Interviewer: What surface does this 64-residue minibinder cover on its target, a Knr4/Smi1-like domain-containing protein from Bacteroidota?

The target sequence is MDSKIIQKISLARIELEKNPANITFGQLKKGIENSDEELEKRIGVYSDFLKITNGARCGSIDLWSHNDLQRNQFILFDRQNSKKSLISIGQILYEPLILDINNQNVYTFKRGDESSTPMTFIRDFEYFLNNYVFGEKYGEIIPDYENDEWFLFLKNKHSKIKRLL

The starting binder is MSDEELEEEGRKLLAKLKERLEKLPDDDEKSKVKIIKLILKIERIIENDPRYFREFFPFIKRFL

Structure prediction before any mutation:
Amino acid sequence: MDSKIIQKISLARIELEKNPANITFGQLKKGIENSDEELEKRIGVYSDFLKITNGARCGSIDLWSHNDLQRNQFILFDRQNSKKSLISIGQILYEPLILDINNQNVYTFKRGDESSTPMTFIRDFEYFLNNYVFGEKYGEIIPDYENDEWFLFLKNKHSKIKRLL
Amino acid sequence: MSDEELEEEGRKLLAKLKERLEKLPDDDEKSKVKIIKLILKIERIIENDPRYFREFFPFIKRFL
């Protein structure tokens, strides 16, 4: 996992915890201590992410915790039957966020699309984390980002997080 | 209000917002985004500590 992502998450977690009310727009829990080999096979690179932070609430973007992964796979059941490498890792607003564990690519689709409808490709997972979730490209995918508390939090000129953007 | 009552009121509010979201026209993206962002905030309060509803309820109810 890119060291810049790790640094951003560490700084953001500290800053979020300064005010308990910050849970309304952001939350980065302590990473899981170890994943077993079976988990790594099932979820690929997402296991490395969970070691850094056990899920993430990042404004309008959710990334599922370890405990929430299985119950959130229901959105994919038909697509997973056709392609076993796909996992649901979160959502952008309510649009499912999908990882292909074979190539690390991230996709989304609209709720209500038939399983035959192609998903929309975003980017590889590490780029997505570094530039969309924890970066200035957040506003490219989130409507009304100028008023979004997560975007304002990342861009706060008085924080060390801004320096890593 | 007790913590249990706050959580129950928060869950009722959440249900009302989800109902409003379903009734919005498919092309009213701005209203949908506003409601979804509010739903996400409420869900996060419920997940962590319903006591934060004391601070947010008067504020949130004005949008219903």
């Amino acid at each position: 996992m890119d060291s810049k992502i790790i640094q951003k998450i560490s700084l953001a977690r500290i800053e979020l915890e300064k005010n308990p009310a910050n849970i309304t727009f952001g939350q980065l829990k302590k990473g899981i201590e170890n994943s077993d080999e079976e988990l790594e096979k099932r979820i690929g690179v997402y296991s490395d992410f969970l070691k850094i932070t056990n899920g993430a609430r990042c404004g309008s973007i959710d990334l599922w915790s370890h405990n929430d992964l299985q119950r959130n796979q229901f959105i994919l059941f038909d697509r997973q039957n056709s392609k076993k490498s796909l996992i649901s890792i979160g959502q952008i607003l309510y649009e499912p966020l999908i990882l292909d564990i074979n190539n690390q690519n991230v996709y989304t689709f609209k709720r209500g699309d038939e399983s035959s409808t192609p998903m929309t490709f975003i980017r590889d997972f590490e780029y997505f984390l570094n530039n969309y979730v924890f970066g200035e490209k957040y506003g490219e995918i989130i409507p009304d980002y100028e008023n979004d508390e997560w975007f304002l939090f990342l861009k706060n000129k008085h924080s060390k997080i801004k320096r890593l953007l | 209000m007790s913590d249990e009552e706050l959580e129950e009121e928060g869950r009722k509010l959440l249900a009302k917002l989800k109902e409003r979201l379903e009734k919005l026209p498919d092309d009213d993206e701005k209203s949908k985004v506003k409601i979804i962002k509010l739903i996400l905030k409420i869900e996060r309060i419920i997940e962590n500590d319903p006591r934060y509803f004391r601070e947010f309820f008067p504020f949130i109810k004005r949008f219903l």

Designer: It covers a mixed patch of helix, strand and loop. Mostly through its second helix, it meets target P20, I23, T24 and Q27, the charged R57, D62, D148 and E149, and the largely hydrophobic L93, Y94 and P143. Every structure and binding effect here comes from computation, not measurement.

Interviewer: Each design is compared with the parent sequence, the best so far. Is the binder mutation K37→F predicted to make binding worse?

Designer: Yes, far worse. The lysine lies against target L93, hydrogen-bonds to the P143 backbone and forms a salt bridge with D148. Phenylalanine only grazes target S60 and D148, and losing the charged tip probably explains the drop.

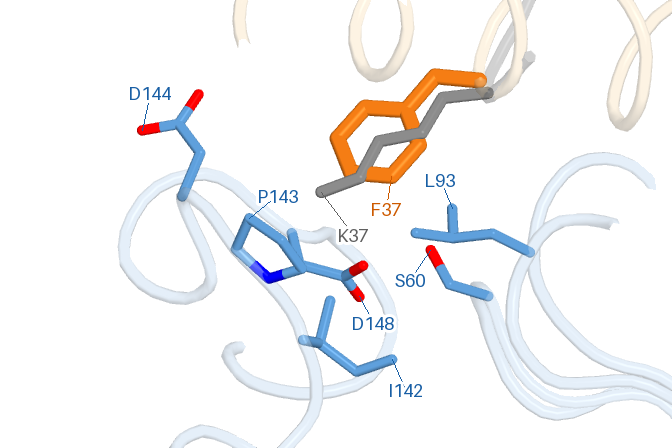
K37→F near target L93, P143 and D148, with the old side chain gray, the new one orange and target residues blue. Only one of the repeated predictions is pictured each time, with dashes for its possible hydrogen bonds; only those that persist from model to model count as bonds in the text.

Interviewer: Is K37→E + E47→N favourable or unfavourable?

Designer: Strongly unfavourable in the prediction. Glutamate could repel target D148, and asparagine lacks the charge that pairs E47 with target R57. The binder gets no reliable placement, so these are inferences, and neither mutation can be singled out.

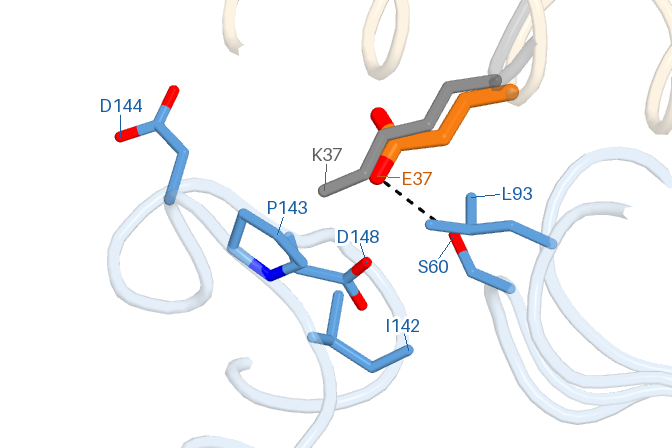
K37→E near target L93, P143 and D148.

Interviewer: Should I expect L40→Q + R44→Q to leave binding intact, or change it?

Designer: Expect a large change for the worse. Binder R44 hydrogen-bonds to the backbone of target T24 and G59, rests against R57 despite their like charges, and pairs with D62. L40 brushes target L93, Y94 and their neighbours. Glutamines remove both charge and hydrophobicity, but the modelled complex is too uncertain to show which matters.

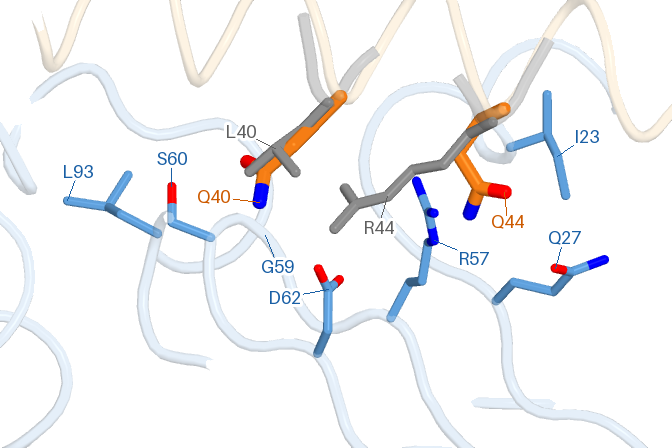
L40→Q + R44→Q near target R57, G59, D62 and L93.

Interviewer: Does R44→H + F56→Y bind worse in the prediction?

Designer: Yes, it does. Histidine touches and hydrogen-bonds to target R57 but loses arginine's backbone bonds and its bridge to D62. Tyrosine keeps the contact that F56 makes with target T24, and binder L40 settles against target L93. The shorter side chain at 44 is the likelier cause, though it isn't isolated.

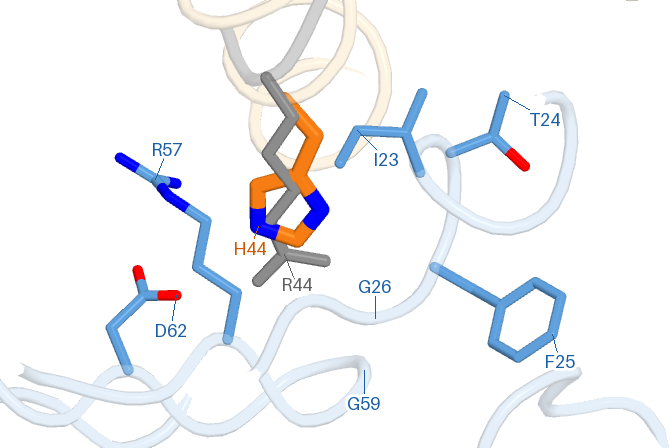
R44→H near target T24, R57, G59 and D62.

Interviewer: Is F56→L alone favourable or unfavourable?

Designer: Neither; it looks neutral in the model. Leucine in this third-helix position lets go of target T24, and binder R44 loses its bond to the T24 backbone. Those contacts appear dispensable here, but with no gain, the parent sequence stays.

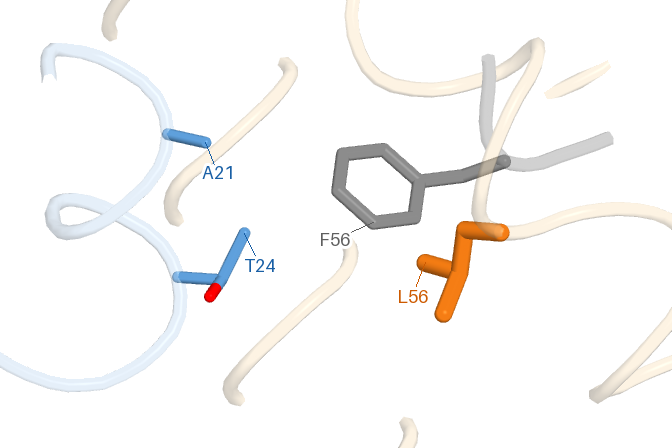
F56→L near target A21 and T24.

Interviewer: Should I expect L21→I to change binding?

Designer: Expect it to stay intact. Binder L21 reaches from the first helix to target Y94, whereas isoleucine makes no lasting contact. That interaction seems peripheral.

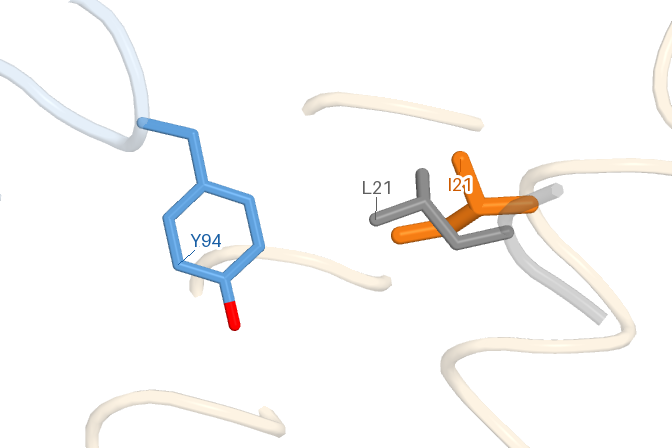
L21→I near target Y94.

Interviewer: Is Y52→L predicted to bind worse?

Designer: No, better, and it becomes the parent sequence. The third-helix tyrosine lies against target P20 and I23, while leucine keeps I23 and trades P20 for A21. A compact aliphatic side chain may fit this small hydrophobic patch better than a ring with a hydroxyl.

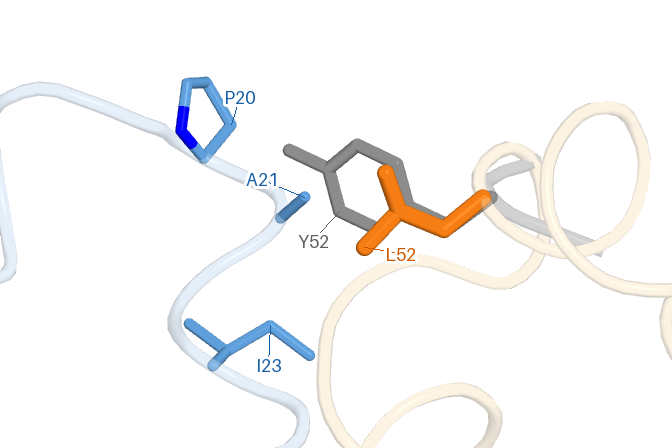
Y52→L near target P20, A21 and I23.

Interviewer: On that parent sequence, is R62→K favourable or unfavourable?

Designer: It is predicted to be neutral. Near the end of the binder's third helix, neither side chain keeps contact with the target, and the charge is unchanged.

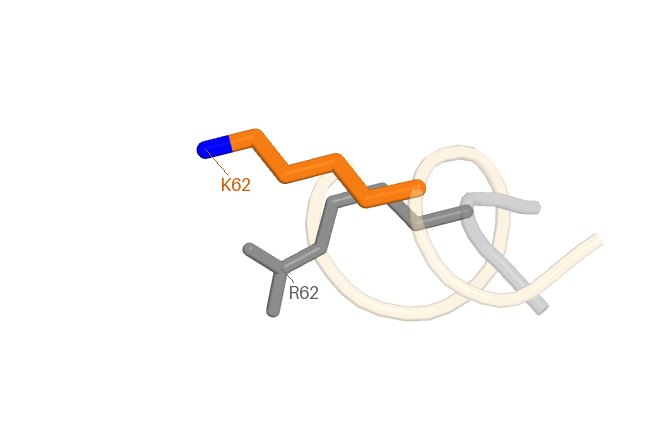
R62→K, with no target residue close enough to be drawn.

Interviewer: Should I expect R44→Y to leave binding intact?

Designer: No, expect it to get much worse. Tyrosine still touches target I23 and R57, as arginine does in this parent sequence, and adds a hydrogen bond to Q27. But the backbone bonds to target T24 and G59 and the bridge to D62 disappear. Filling the space is apparently no substitute for arginine's positive, hydrogen-donating tip.

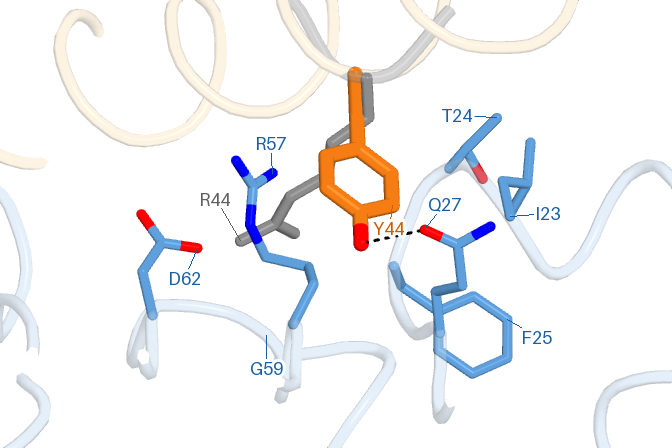
R44→Y near target I23, Q27, R57 and D62.

Interviewer: Is K41→E + E47→D worse in the prediction?

Designer: Yes, it is worse. Position 41 still rests on target T24, but its salt bridge with E149 becomes a meeting of like charges. Aspartate at 47 keeps the bridge to target R57 and loses glutamate's closeness to the acidic D68. The charge reversal is the more plausible cause, although the mutations come together.

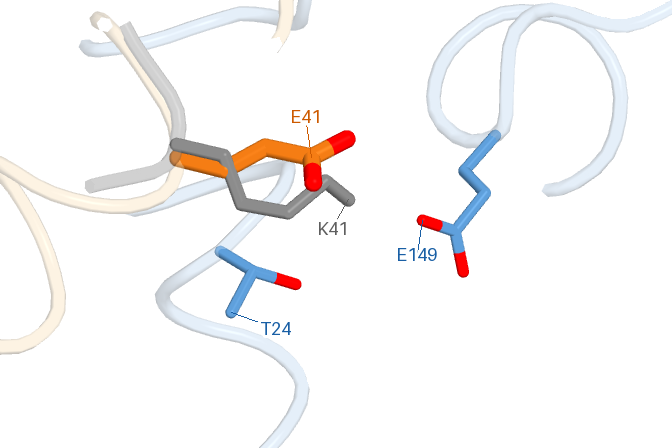
K41→E near target T24 and E149.

Interviewer: Is R44→E favourable or unfavourable?

Designer: Very unfavourable, as modelled. Glutamate forms a salt bridge with target R57, and the backbone of binder L40 gains a hydrogen bond to that residue. However, arginine's links to target T24, G59 and D62 go, binder E47 loses R57, and L52 loses target I23. Relieving the arginine-arginine repulsion seems to cost far more than it gains.

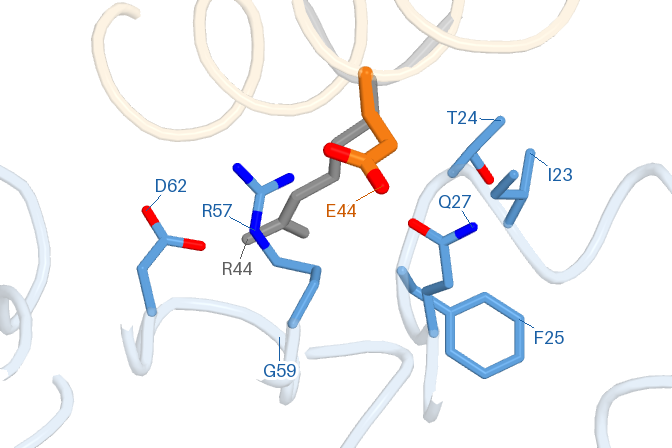
R44→E near target T24, R57, G59 and D62.

Interviewer: Should I expect L21→F + I45→V to change binding?

Designer: Yes, the predicted change is for the worse. Phenylalanine keeps the contact with target Y94, but the smaller valine only skims I23 and T24, where isoleucine sits firmly on T24. Binder R44 loses target I23, and L52 shifts from target A21 to P20. Looser packing may be responsible, though the larger ring could also contribute.

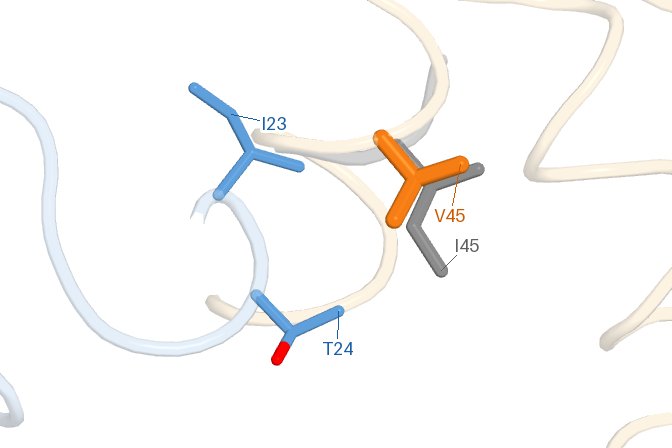
I45→V near target I23 and T24.

Interviewer: Is I36→F + L52→G predicted to bind worse?

Designer: Yes, by a wide margin. Phenylalanine touches target L93 and Y94, as isoleucine does. Glycine abandons target A21 and I23, and binder R44 also loses I23. Glycine leaves the patch uncovered and tends to destabilise helices, but I can't exclude a cost from the extra bulk at 36.

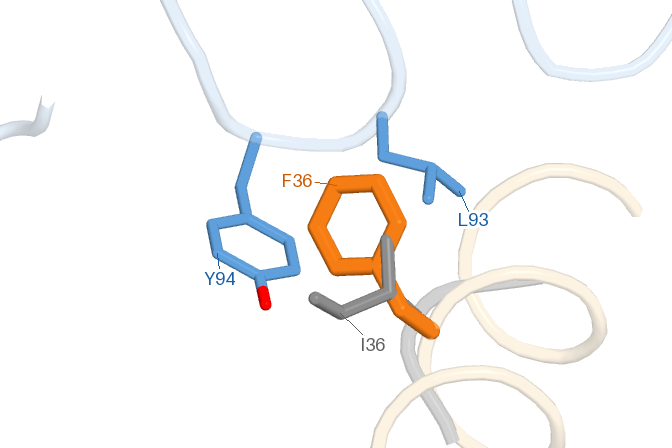
I36→F near target L93 and Y94.

Interviewer: Is E43→D favourable or unfavourable?

Designer: Neither; the prediction barely moves. This second-helix acid swaps a glancing contact with target Y94 for one with R57, and binder L40 comes to rest on target S60. Neither acid engages firmly, which may explain the tolerance.

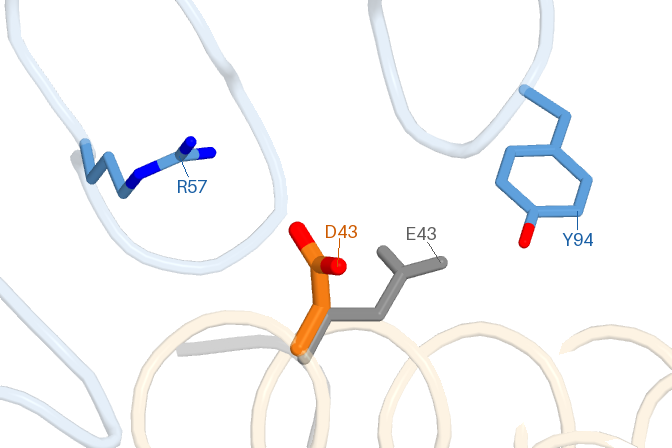
E43→D near target R57 and Y94.

Interviewer: Should I expect N48→D + F59→K to leave binding intact, or change it?

Designer: Expect a change for the better, and both mutations enter the parent sequence. Aspartate keeps asparagine's contact with target I23 and its hydrogen bond to Q27, and adds a salt bridge to R57, although binder R44 loses I23. Position 59 has no stable target contact before or after. Adding a complementary charge without changing shape is a plausible reason, but the lysine may help indirectly.

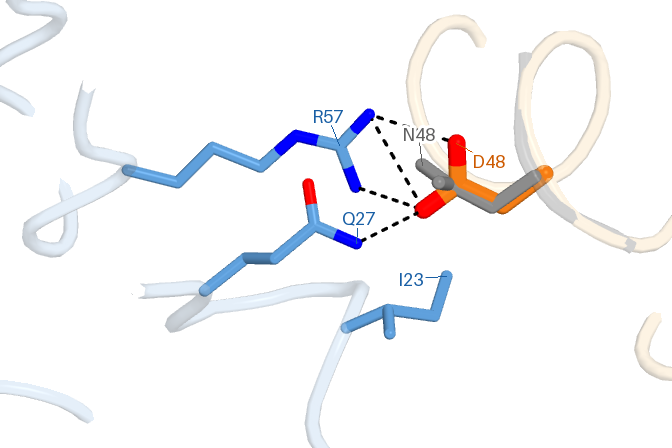
N48→D near target I23, Q27 and R57.

Interviewer: Is V33→T predicted to be worse than that parent sequence?

Designer: No, it is about equivalent. Threonine, similar in shape but more polar, keeps target P143 and loses L93, while binder E43 gains a hydrogen bond to target Y94. The changes may offset each other, and valine stays.

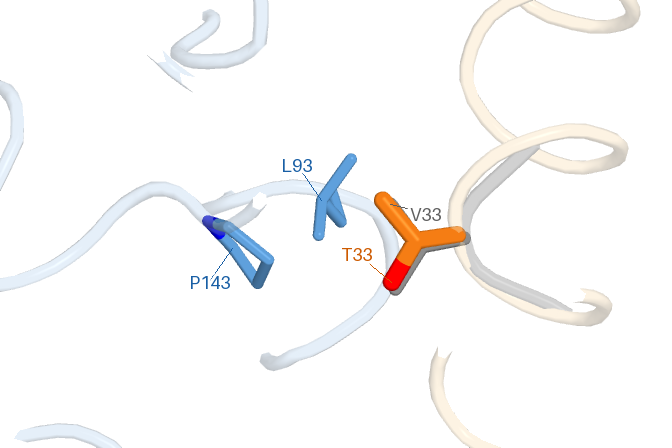
V33→T near target L93 and P143.

Interviewer: Which design comes out best overall?

Designer: The one with Y52→L + N48→D + F59→K. It is predicted to bind far better than the start, with a confidently modelled interface.

Its sequence is MSDEELEEEGRKLLAKLKERLEKLPDDDEKSKVKIIKLILKIERIIEDDPRLFREFFPKIKRFL

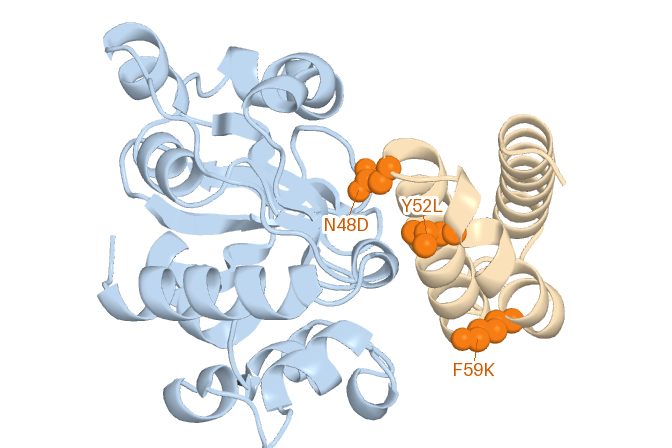
The whole final complex, with the target pale blue, the binder pale orange and side chains that differ from the start as orange spheres.

Interviewer: So what does this target want from a binder?

Designer: The predictions favour a helix with precisely placed charges. The clearest needs are binder R44, reaching target D62 and the backbone of T24 and G59, and K37, reaching D148 and the P143 backbone. They also favour lysine at 41 facing target E149 and acids at 47 and 48 beside target R57, though that evidence comes from paired mutations.

Around those charges, the preferred design has L52 on target A21 and I23, I45 on T24, and I36 and L40 by L93. Binder positions 43 and 62 tolerate conservative swaps, as do 21 and 33, and 56 accepts leucine. The predictions argue against replacing R44 or K37, even to gain a new contact, and more tentatively against acids facing target D148 or E149 and trimming 45 or stripping 52 to glycine.